Biochemist: How does an antibody grip a site made of β-strands and short loops, where greasy side chains and backbone groups lie beside charged residues? The target is an Lrp/AsnC family transcriptional regulator from Halobacteria, possibly just one domain of it.

The target sequence is: MVTAYVMIKANTANVKQLSDAIHGVDAVESCHIVAGDVDLIAKLTADNPDGILEVVGEELRGLEGVEETQTYLTMSEPAAT

The starting antibody Fv is: VH: QVQLVQSGAEVKKPGSSVKVSCKASGGTLRNSIVSWVRQAPGQGLEWMGWIIPLIDFINYAQKFQGRVIITADESSNTAYMELNSLKSEDTAVYYCAKDASDGEDPGVITFNHGLGIWGQGTMVTVSS VL: DIVLTQTPLSLPVSLGDQASISCRSSQSLLDSSGNSRLHWYLQKPGQSPKLLIYKASNRASGVPDRFSGSGSGTDFTLKISRVEAEDLGVYFCSQDRYWPTYTFGAGTKLELK

A model of the two together, with the target as the first chain:
Amino acid sequence: MVTAYVMIKANTANVKQLSDAIHGVDAVESCHIVAGDVDLIAKLTADNPDGILEVVGEELRGLEGVEETQTYLTMSEPAAT
Amino acid sequence: QVQLVQSGAEVKKPGSSVKVSCKASGGTLRNSIVSWVRQAPGQGLEWMGWIIPLIDFINYAQKFQGRVIITADESSNTAYMELNSLKSEDTAVYYCAKDASDGEDPGVITFNHGLGIWGQGTMVTVSS
Amino acid sequence: DIVLTQTPLSLPVSLGDQASISCRSSQSLLDSSGNSRLHWYLQKPGQSPKLLIYKASNRASGVPDRFSGSGSGTDFTLKISRVEAEDLGVYFCSQDRYWPTYTFGAGTKLELK
Repeated sequence: MVTAYVMIKANTANVKQLSDAIHGVDAVESCHIVAGDVDLIAKLTADNPDGILEVVGEELRGLEGVEETQTYLTMSEPAAT
Repeated sequence: QVQLVQSGAEVKKPGSSVKVSCKASGGTLRNSIVSWVRQAPGQGLEWMGWIIPLIDFINYAQKFQGRVIITADESSNTAYMELNSLKSEDTAVYYCAKDASDGEDPGVITFNHGLGIWGQGTMVTVSS
Repeated sequence: DIVLTQTPLSLPVSLGDQASISCRSSQSLLDSSGNSRLHWYLQKPGQSPKLLIYKASNRASGVPDRFSGSGSGTDFTLKISRVEAEDLGVYFCSQDRYWPTYTFGAGTKLELK
């Protein structure tokens, strides 16, 4: 199980609608609007790093309104309790 | 207004650890980026890392990677910074700080105005 | 890595003087929205840092209008039109353009002659 954080720059005014579309992508655990330069942060979980990269490249970047993404893979898992 | 109140000063031996707390009142830390910054006596400001408690997203400055642990406890509205394997050069005032923007929406992470709210600082002295 | 270079490191003044402090970044701090993510802080003796200016030119709440910030990209200036006693201390610039990391300049000490 791998966790990743994907920072998303949008080129649409409908950021809430884009957030909902991102939530609909499998592997997306949550998606949050950011008040700042980055428009959204999505938290992803997958079985391995290749699964993360596939979701980002084939599903997230393919959504209408996604301009750019940047992915941060975590070296340590958050504590699950 | 949001306020950040830190735990009291500490005196530590080399090789030990310290854990500094940062409790928020008047608002929540959950959707904030909570940063830790230190200042050795007579020196400048040095960023150590941050946490976004809402999504448990943590980043460390490379200098501190492997020695620092940053956590948050949502139920107590408190962030923590633990520094391990202390050395005399770790003697400093340790600050927590966050963006001044209040997120009107608890699901919105604020990162827009620099570090507008600072704790009072915690002096950590490392001496034998 | 981003380097922020502040000049001067020490700025002796008399009360009532105009003061000018420079911060230069090794890389552009412009974001995609056209904002330069360069911030200014004042740390008075014995106190926590206080945000003065965010995104190059915006005064933080409660900051007097004698403080102004200017510049874009790599070169930034903080000006104080008439220095008052409460303005003495150390001024730091910082950047958060290359998130997730933050960088601080070394500081400029504003002090009486």

Structural biologist: All the structures and outcomes here are computed, not measured, so each ranking reflects predicted binding. Numbering is sequential along each chain; antibody residues carry VH or VL, and the others are the target's.

Initially, CDR-H2 lies over the strand residues Tyr5, His32 and Tyr72, while CDR-H3 makes backbone hydrogen bonds with Ile33 and the loop residue Ala35. CDR-L3 reaches Met7, Ile41 and Tyr72, and CDR-L1 approaches Asp37. Each trial is compared with the reference, the best design so far.

Biochemist: The first trial pairs VH I109L in CDR-H3 with VL R37Q in CDR-L1. How does it fare?

Structural biologist: It ranks worse, so the start remains the reference. VH Ile109 bonds backbone to backbone with Ile33 and Ala35; leucine touches Val34 but loses the Ile33 bond. Isoleucine's β-branching may suit this strand-like pairing. Glutamine also gives up the faint contact of VL Arg37 with Asp37, so either mutation could matter.

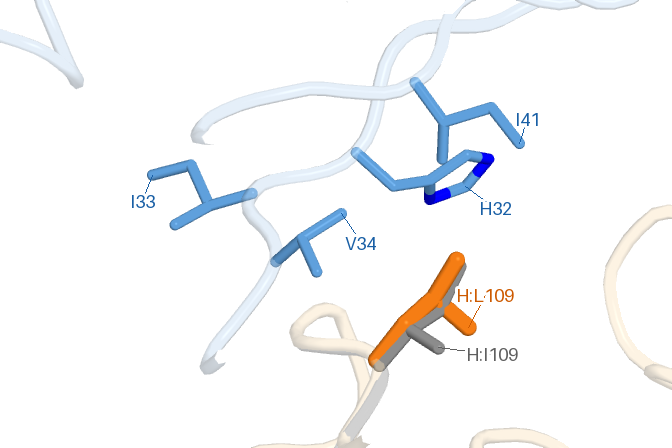
VH I109L near His32, Ile33, Val34 and Ile41, with the old side chain gray, the new one orange and target residues blue. Each close-up shows one of several predicted models, with close polar atoms joined by dashes; some don't hold up in repeat predictions, and the text doesn't count them.

Biochemist: What about VH T110Y and N112I, both in CDR-H3?

Structural biologist: This pair ranks better and becomes the reference. Tyrosine rests against Ala35, which threonine only grazes, and isoleucine keeps the asparagine's contact with that residue. More nonpolar cover for this small methyl group plausibly helps, even though VL Ser32 loses its hydrogen bond to Asp37.

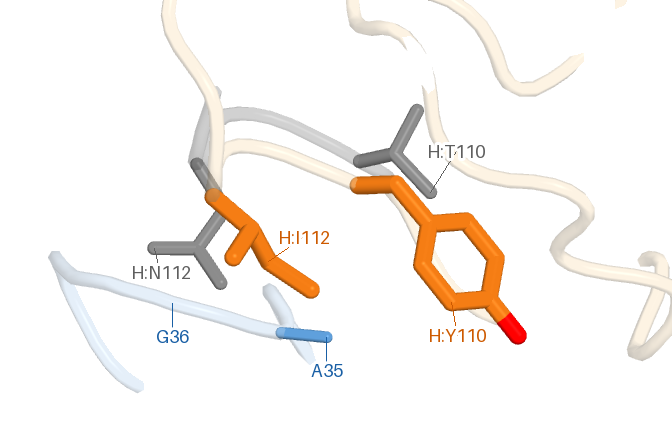
VH T110Y and N112I beside Ala35 and Gly36.

Biochemist: Next come VH F57W in CDR-H2 and VL R37L.

Structural biologist: The design ranks better again, and both are carried forward. VH Phe57 contacts Tyr5 and Tyr72; the broader tryptophan also reaches Met7 and Ile41, apparently covering more of the hydrophobic face. Leucine at VL 37 only skims Asp37, which the arginine lies against in the outgoing reference. Neither mutation can take sole credit.

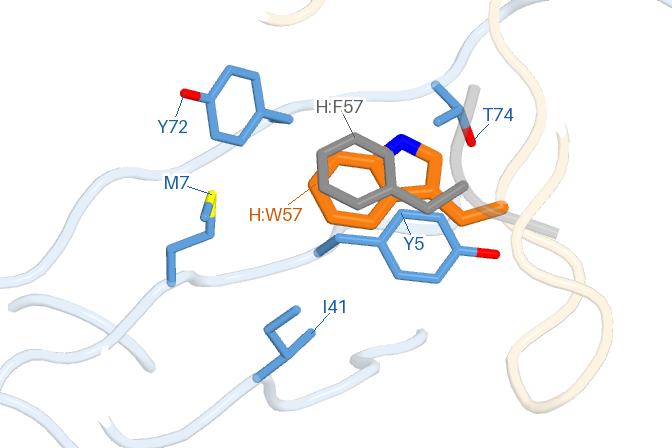
VH F57W among Tyr5, Met7, Ile41 and Tyr72.

Biochemist: And VH W57K with VL W99F in CDR-L3?

Structural biologist: That ranks far worse, and the complex cannot be placed reliably. In the reference, both tryptophans contact Met7 and Tyr72. Lysine would bring a charge onto that greasy patch while the neighbouring ring shrinks, a possible cause of the drop.

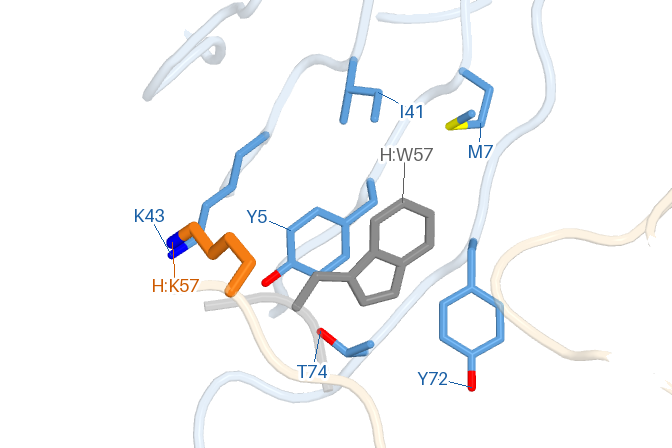
VH W57K with Tyr5, Met7, Ile41, Lys43 and Tyr72.

Biochemist: Suppose VH W57F is combined with VH Y110S.

Structural biologist: The result ranks far worse. Phenylalanine keeps Tyr5 and Tyr72 but lets go of Met7 and Ile41, and serine hardly reaches Ala35. A hydrogen bond from VH His113 to Asp37 also disappears. Both loops offer less nonpolar surface, so this trial cannot separate their effects.

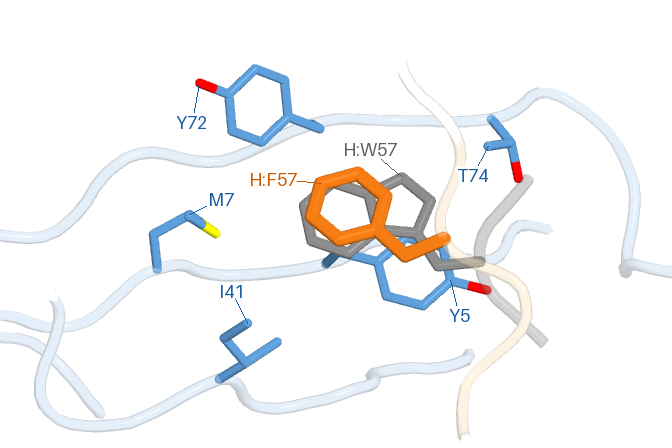
VH W57F against Tyr5, Met7, Ile41 and Tyr72.

Biochemist: What happens with two isomer swaps, VH I55L in CDR-H2 and VH I112L?

Structural biologist: They rank about the same, and the reference stays. Leucine at VH 55 retains the backbone hydrogen bonds to Tyr5 and Lys43, trading side-chain contact with His32 for Ile41. VH 112 now only brushes the Ala35 loop with either residue. Both positions seem to tolerate a reshaped hydrocarbon.

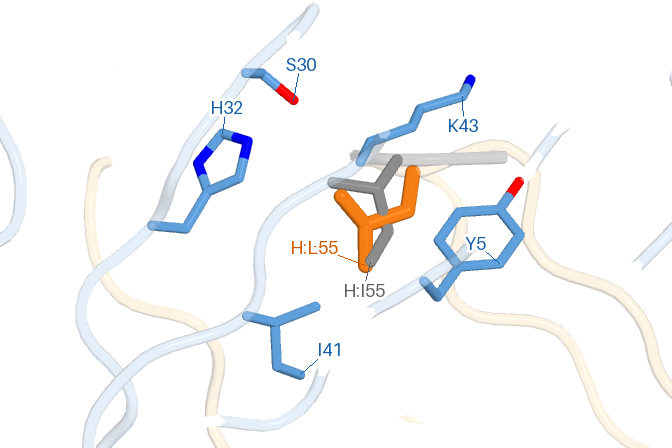
VH I55L near Tyr5, His32, Ile41 and Lys43.

Biochemist: How about VH L54Q and W57L, both in CDR-H2?

Structural biologist: Together they rank far worse. Glutamine loses the hold that VH Leu54 has on His32, and leucine at VH 57 keeps only Tyr5. The antibody shifts, and the backbone bonds from VH Ile55 and Asp56 to the target break. New contacts with Tyr72 and Asp37 do not compensate. Side-chain packing may be what keeps this loop aligned for hydrogen bonding.

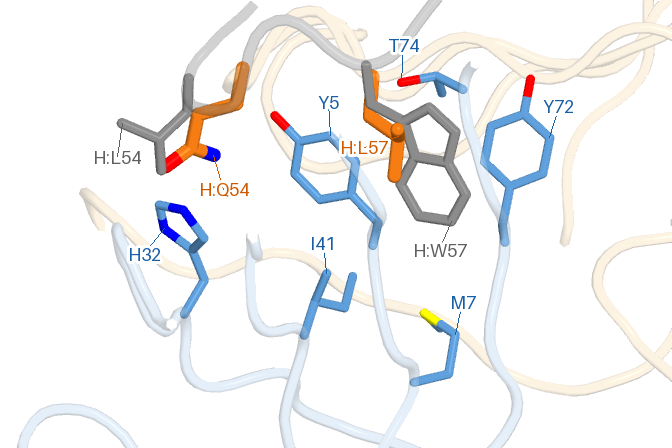
VH L54Q and W57L with Tyr5, Met7, His32, Ile41 and Tyr72.

Biochemist: In CDR-H3, what do VH G107A and F111L do?

Structural biologist: They rank better, giving a new reference. VH 111 keeps its backbone bond with Ala35, but leucine nestles against Val34 and Ile41, whereas phenylalanine contacts Met7. The branched side chain may fit those aliphatic neighbours more closely. Alanine at VH 107, like glycine, makes only glancing contact, though it could stiffen the loop.

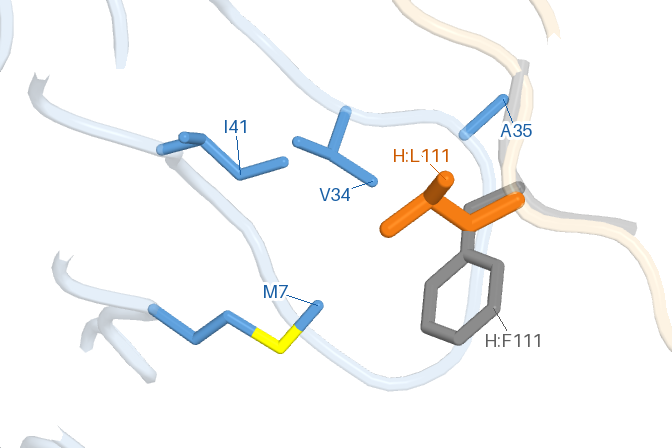
VH F111L among Met7, Val34, Ala35 and Ile41.

Biochemist: The same loop then takes VH A107T and V108I.

Structural biologist: The ranking is essentially unchanged, so neither is kept. Isoleucine covers Ile33, Val34 and Ala35 just as valine does, and threonine remains at the fringe, near His32 and Ile33. The extra bulk seems to find little more to bury.

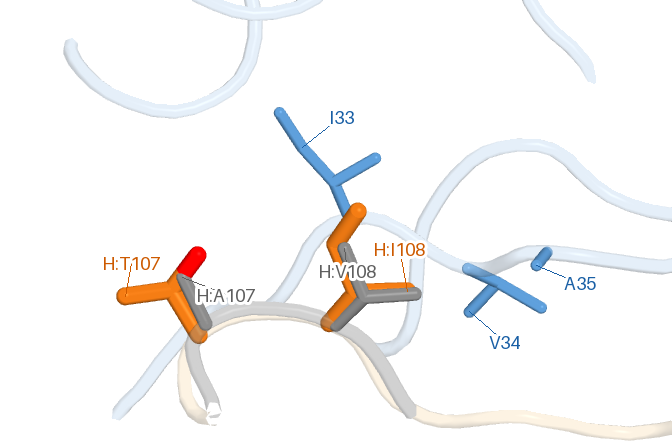
VH A107T and V108I along Ile33, Val34 and Ala35.

Biochemist: And VH Y110L with VH H113N, also in CDR-H3?

Structural biologist: This variant ranks far worse. Leucine scarcely meets Ala35, and asparagine fails to reproduce the histidine's hydrogen bond to Asp37. Either loss could explain it, but a hydrophobic side chain at VH 110 does not automatically reproduce the ring's contact.

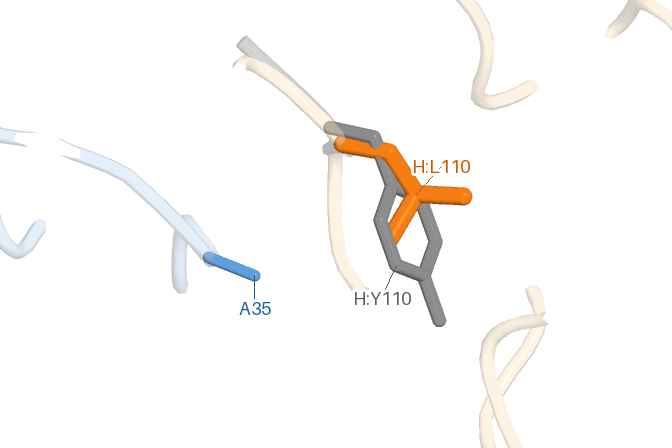
VH Y110L beside Ala35.

Biochemist: What comes of VH I55K plus Y110N?

Structural biologist: A far worse ranking, with no dependable binding arrangement. VH Ile55 normally lies against Tyr5 and His32, and a lysine there would bring positive charge close to Lys43. Asparagine meanwhile removes the ring over Ala35. Both explanations are inferences from the reference structure.

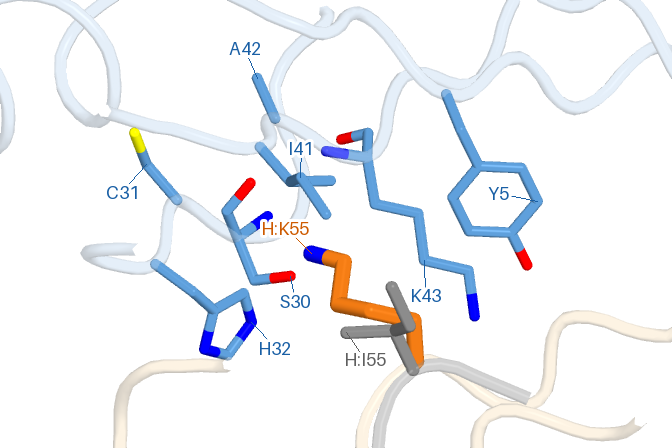
VH I55K laid onto the reference pose, near Tyr5, His32, Ile41 and Lys43.

Biochemist: Now take asparagine at two positions, VH L54N and I109N.

Structural biologist: These rank far worse, and the docking becomes uncertain. In the reference both original residues contact His32, and VH Ile109 also meets Ile41 while pairing with the target's backbone. Small polar amides probably cover this surface poorly and are costly to strip of water.

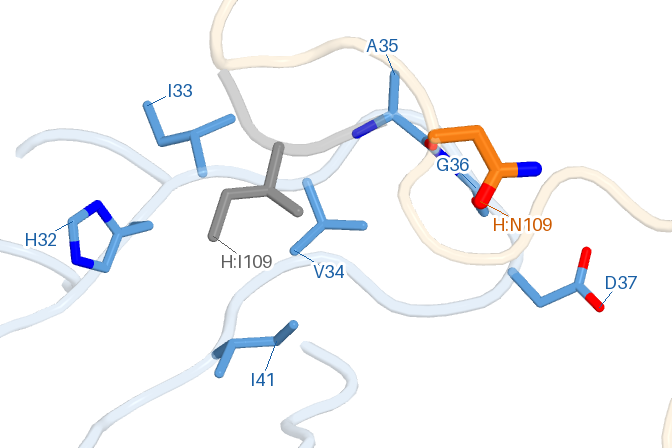
VH I109N laid onto the reference pose, near His32, Ile33, Val34, Ala35 and Ile41.

Biochemist: How do VH W57T and I112D compare?

Structural biologist: They too rank far worse, without a trustworthy model of the complex. Threonine seems too small to span the patch from Tyr5 to Ile41 that tryptophan covers. Aspartate replaces a marginal contact with Ala35 by a negative charge near the loop carrying Asp37, which may add repulsion.

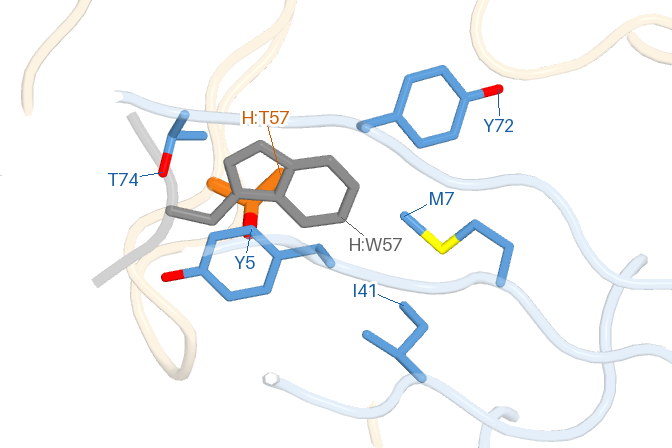
VH W57T with Tyr5, Met7, Ile41 and Tyr72.

Biochemist: What if VH I55V accompanies W57K?

Structural biologist: The pair ranks far worse, and again no clear pose emerges. Valine shortens the side chain facing Tyr5 and His32, a modest change. Lysine in place of the tryptophan ring is the stronger suspect, since both variants containing it fare alike, though it never appears alone.

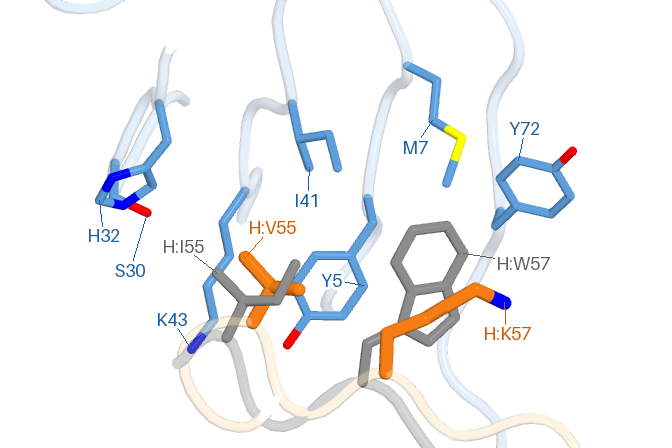
VH I55V and W57K near Tyr5, Met7, His32, Ile41, Lys43 and Tyr72.

Biochemist: And phenylalanine at both tryptophan sites, VH W57F and VL W99F?

Structural biologist: That ranks about level with the reference, which is retained. VH Phe57 contacts Tyr5, Ile41 and Tyr72, VL Phe99 preserves the contacts with Met7 and Tyr72, and VH Leu111 now reaches Met7. Smaller rings apparently suffice here. This points toward VH W57K and Y110S in the earlier losses involving these phenylalanines, although the reference has changed since then.

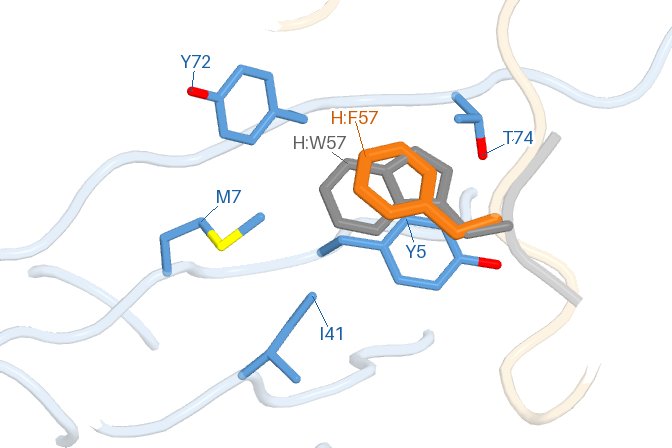
VH W57F facing Tyr5, Met7, Ile41 and Tyr72.

Biochemist: What about VH W57M with Y110I?

Structural biologist: It ranks worse. Methionine holds Tyr5 and Tyr72 but misses Met7 and Ile41, while isoleucine makes only slight contact with Ala35. Both stay hydrophobic, yet neither seems to match the broad, flat surface of a ring.

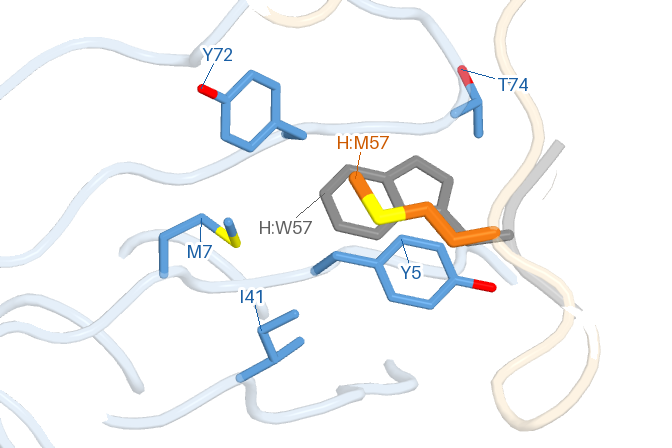
VH W57M among Tyr5, Met7, Ile41 and Tyr72.

Biochemist: Consider VH I55L together with I109A.

Structural biologist: This combination ranks far worse, leaving the binding mode unresolved. Leucine at VH 55 is tolerated in an earlier trial, so suspicion falls on alanine at VH 109. It could still offer backbone bonds to Ile33 and Ala35, but lacks the side chain that reaches His32 and Ile41.

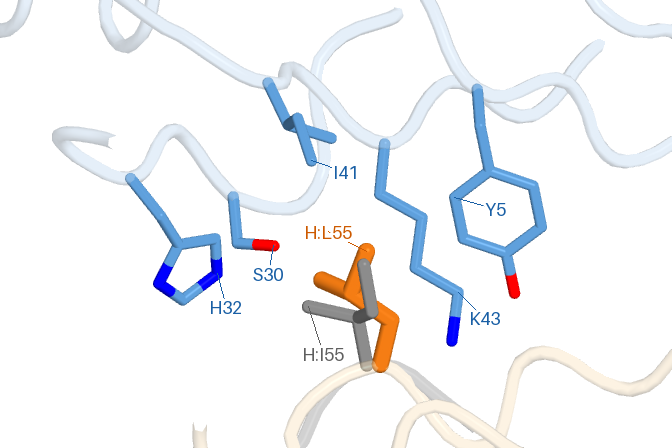
VH I55L laid onto the reference pose, near Tyr5, His32, Ile41 and Lys43.

Biochemist: How does VH L111I fare with VL S33N in CDR-L1?

Structural biologist: The ranking hardly moves, and the reference stands. Isoleucine preserves leucine's contacts with Val34 and Ile41 and the backbone bond with Ala35. Asparagine forms a hydrogen bond to Lys9, which serine merely skirts, while VH Ile109 loses touch with Ile41. The new bond brings no evident net gain.

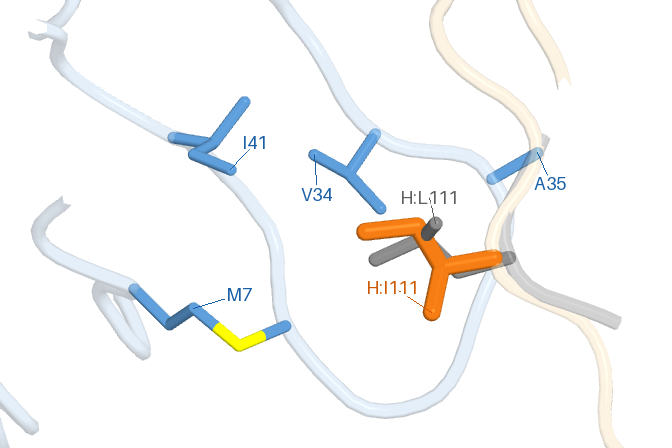
VH L111I near Met7, Val34, Ala35 and Ile41.

Biochemist: Which design comes out best overall?

Structural biologist: The one carrying VH F57W, G107A, T110Y, F111L and N112I, plus VL R37L. It ranks far better than the start, and its interface is predicted with confidence.

Its sequence is: VH: QVQLVQSGAEVKKPGSSVKVSCKASGGTLRNSIVSWVRQAPGQGLEWMGWIIPLIDWINYAQKFQGRVIITADESSNTAYMELNSLKSEDTAVYYCAKDASDGEDPAVIYLIHGLGIWGQGTMVTVSS VL: DIVLTQTPLSLPVSLGDQASISCRSSQSLLDSSGNSLLHWYLQKPGQSPKLLIYKASNRASGVPDRFSGSGSGTDFTLKISRVEAEDLGVYFCSQDRYWPTYTFGAGTKLELK

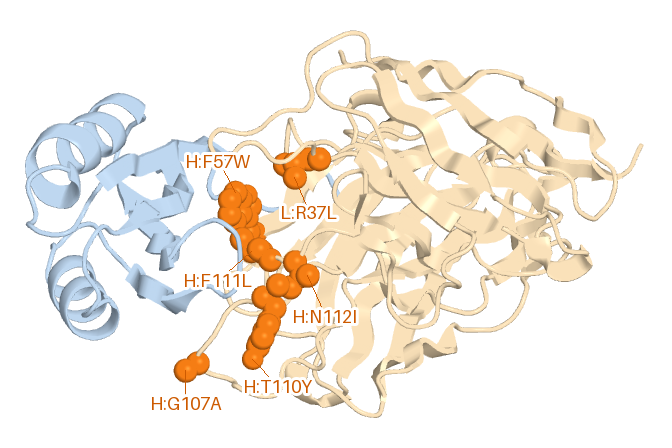
The whole final complex, with the target pale blue, the antibody pale orange and side chains that differ from the start as orange spheres.

Biochemist: So what does this target want from a binder?

Structural biologist: The predictions favor hydrophobic cover around backbone hydrogen bonds, with the caution that every mutation comes paired with another. The face formed by Tyr5, Met7, Ile41 and Tyr72 suits aromatic residues, tryptophan or phenylalanine, at VH 57 and VL 99. Beside it, leucine at VH 54 and isoleucine or leucine at VH 55 appear to support the bonds from CDR-H2 to Tyr5 and Lys43.

Along Ile33 to Ala35, they favor valine or isoleucine at VH 108, isoleucine at VH 109, tyrosine at VH 110 and leucine or isoleucine at VH 111. Polar partners belong at the rim, where Asp37 takes a hydrogen bond from VH His113 and a salt bridge from VL Lys55. Avoid charged or small polar side chains at the central hydrophobic positions, trimming VH Ile109, and replacing the rings at VH 57 and 110 with non-aromatic residues.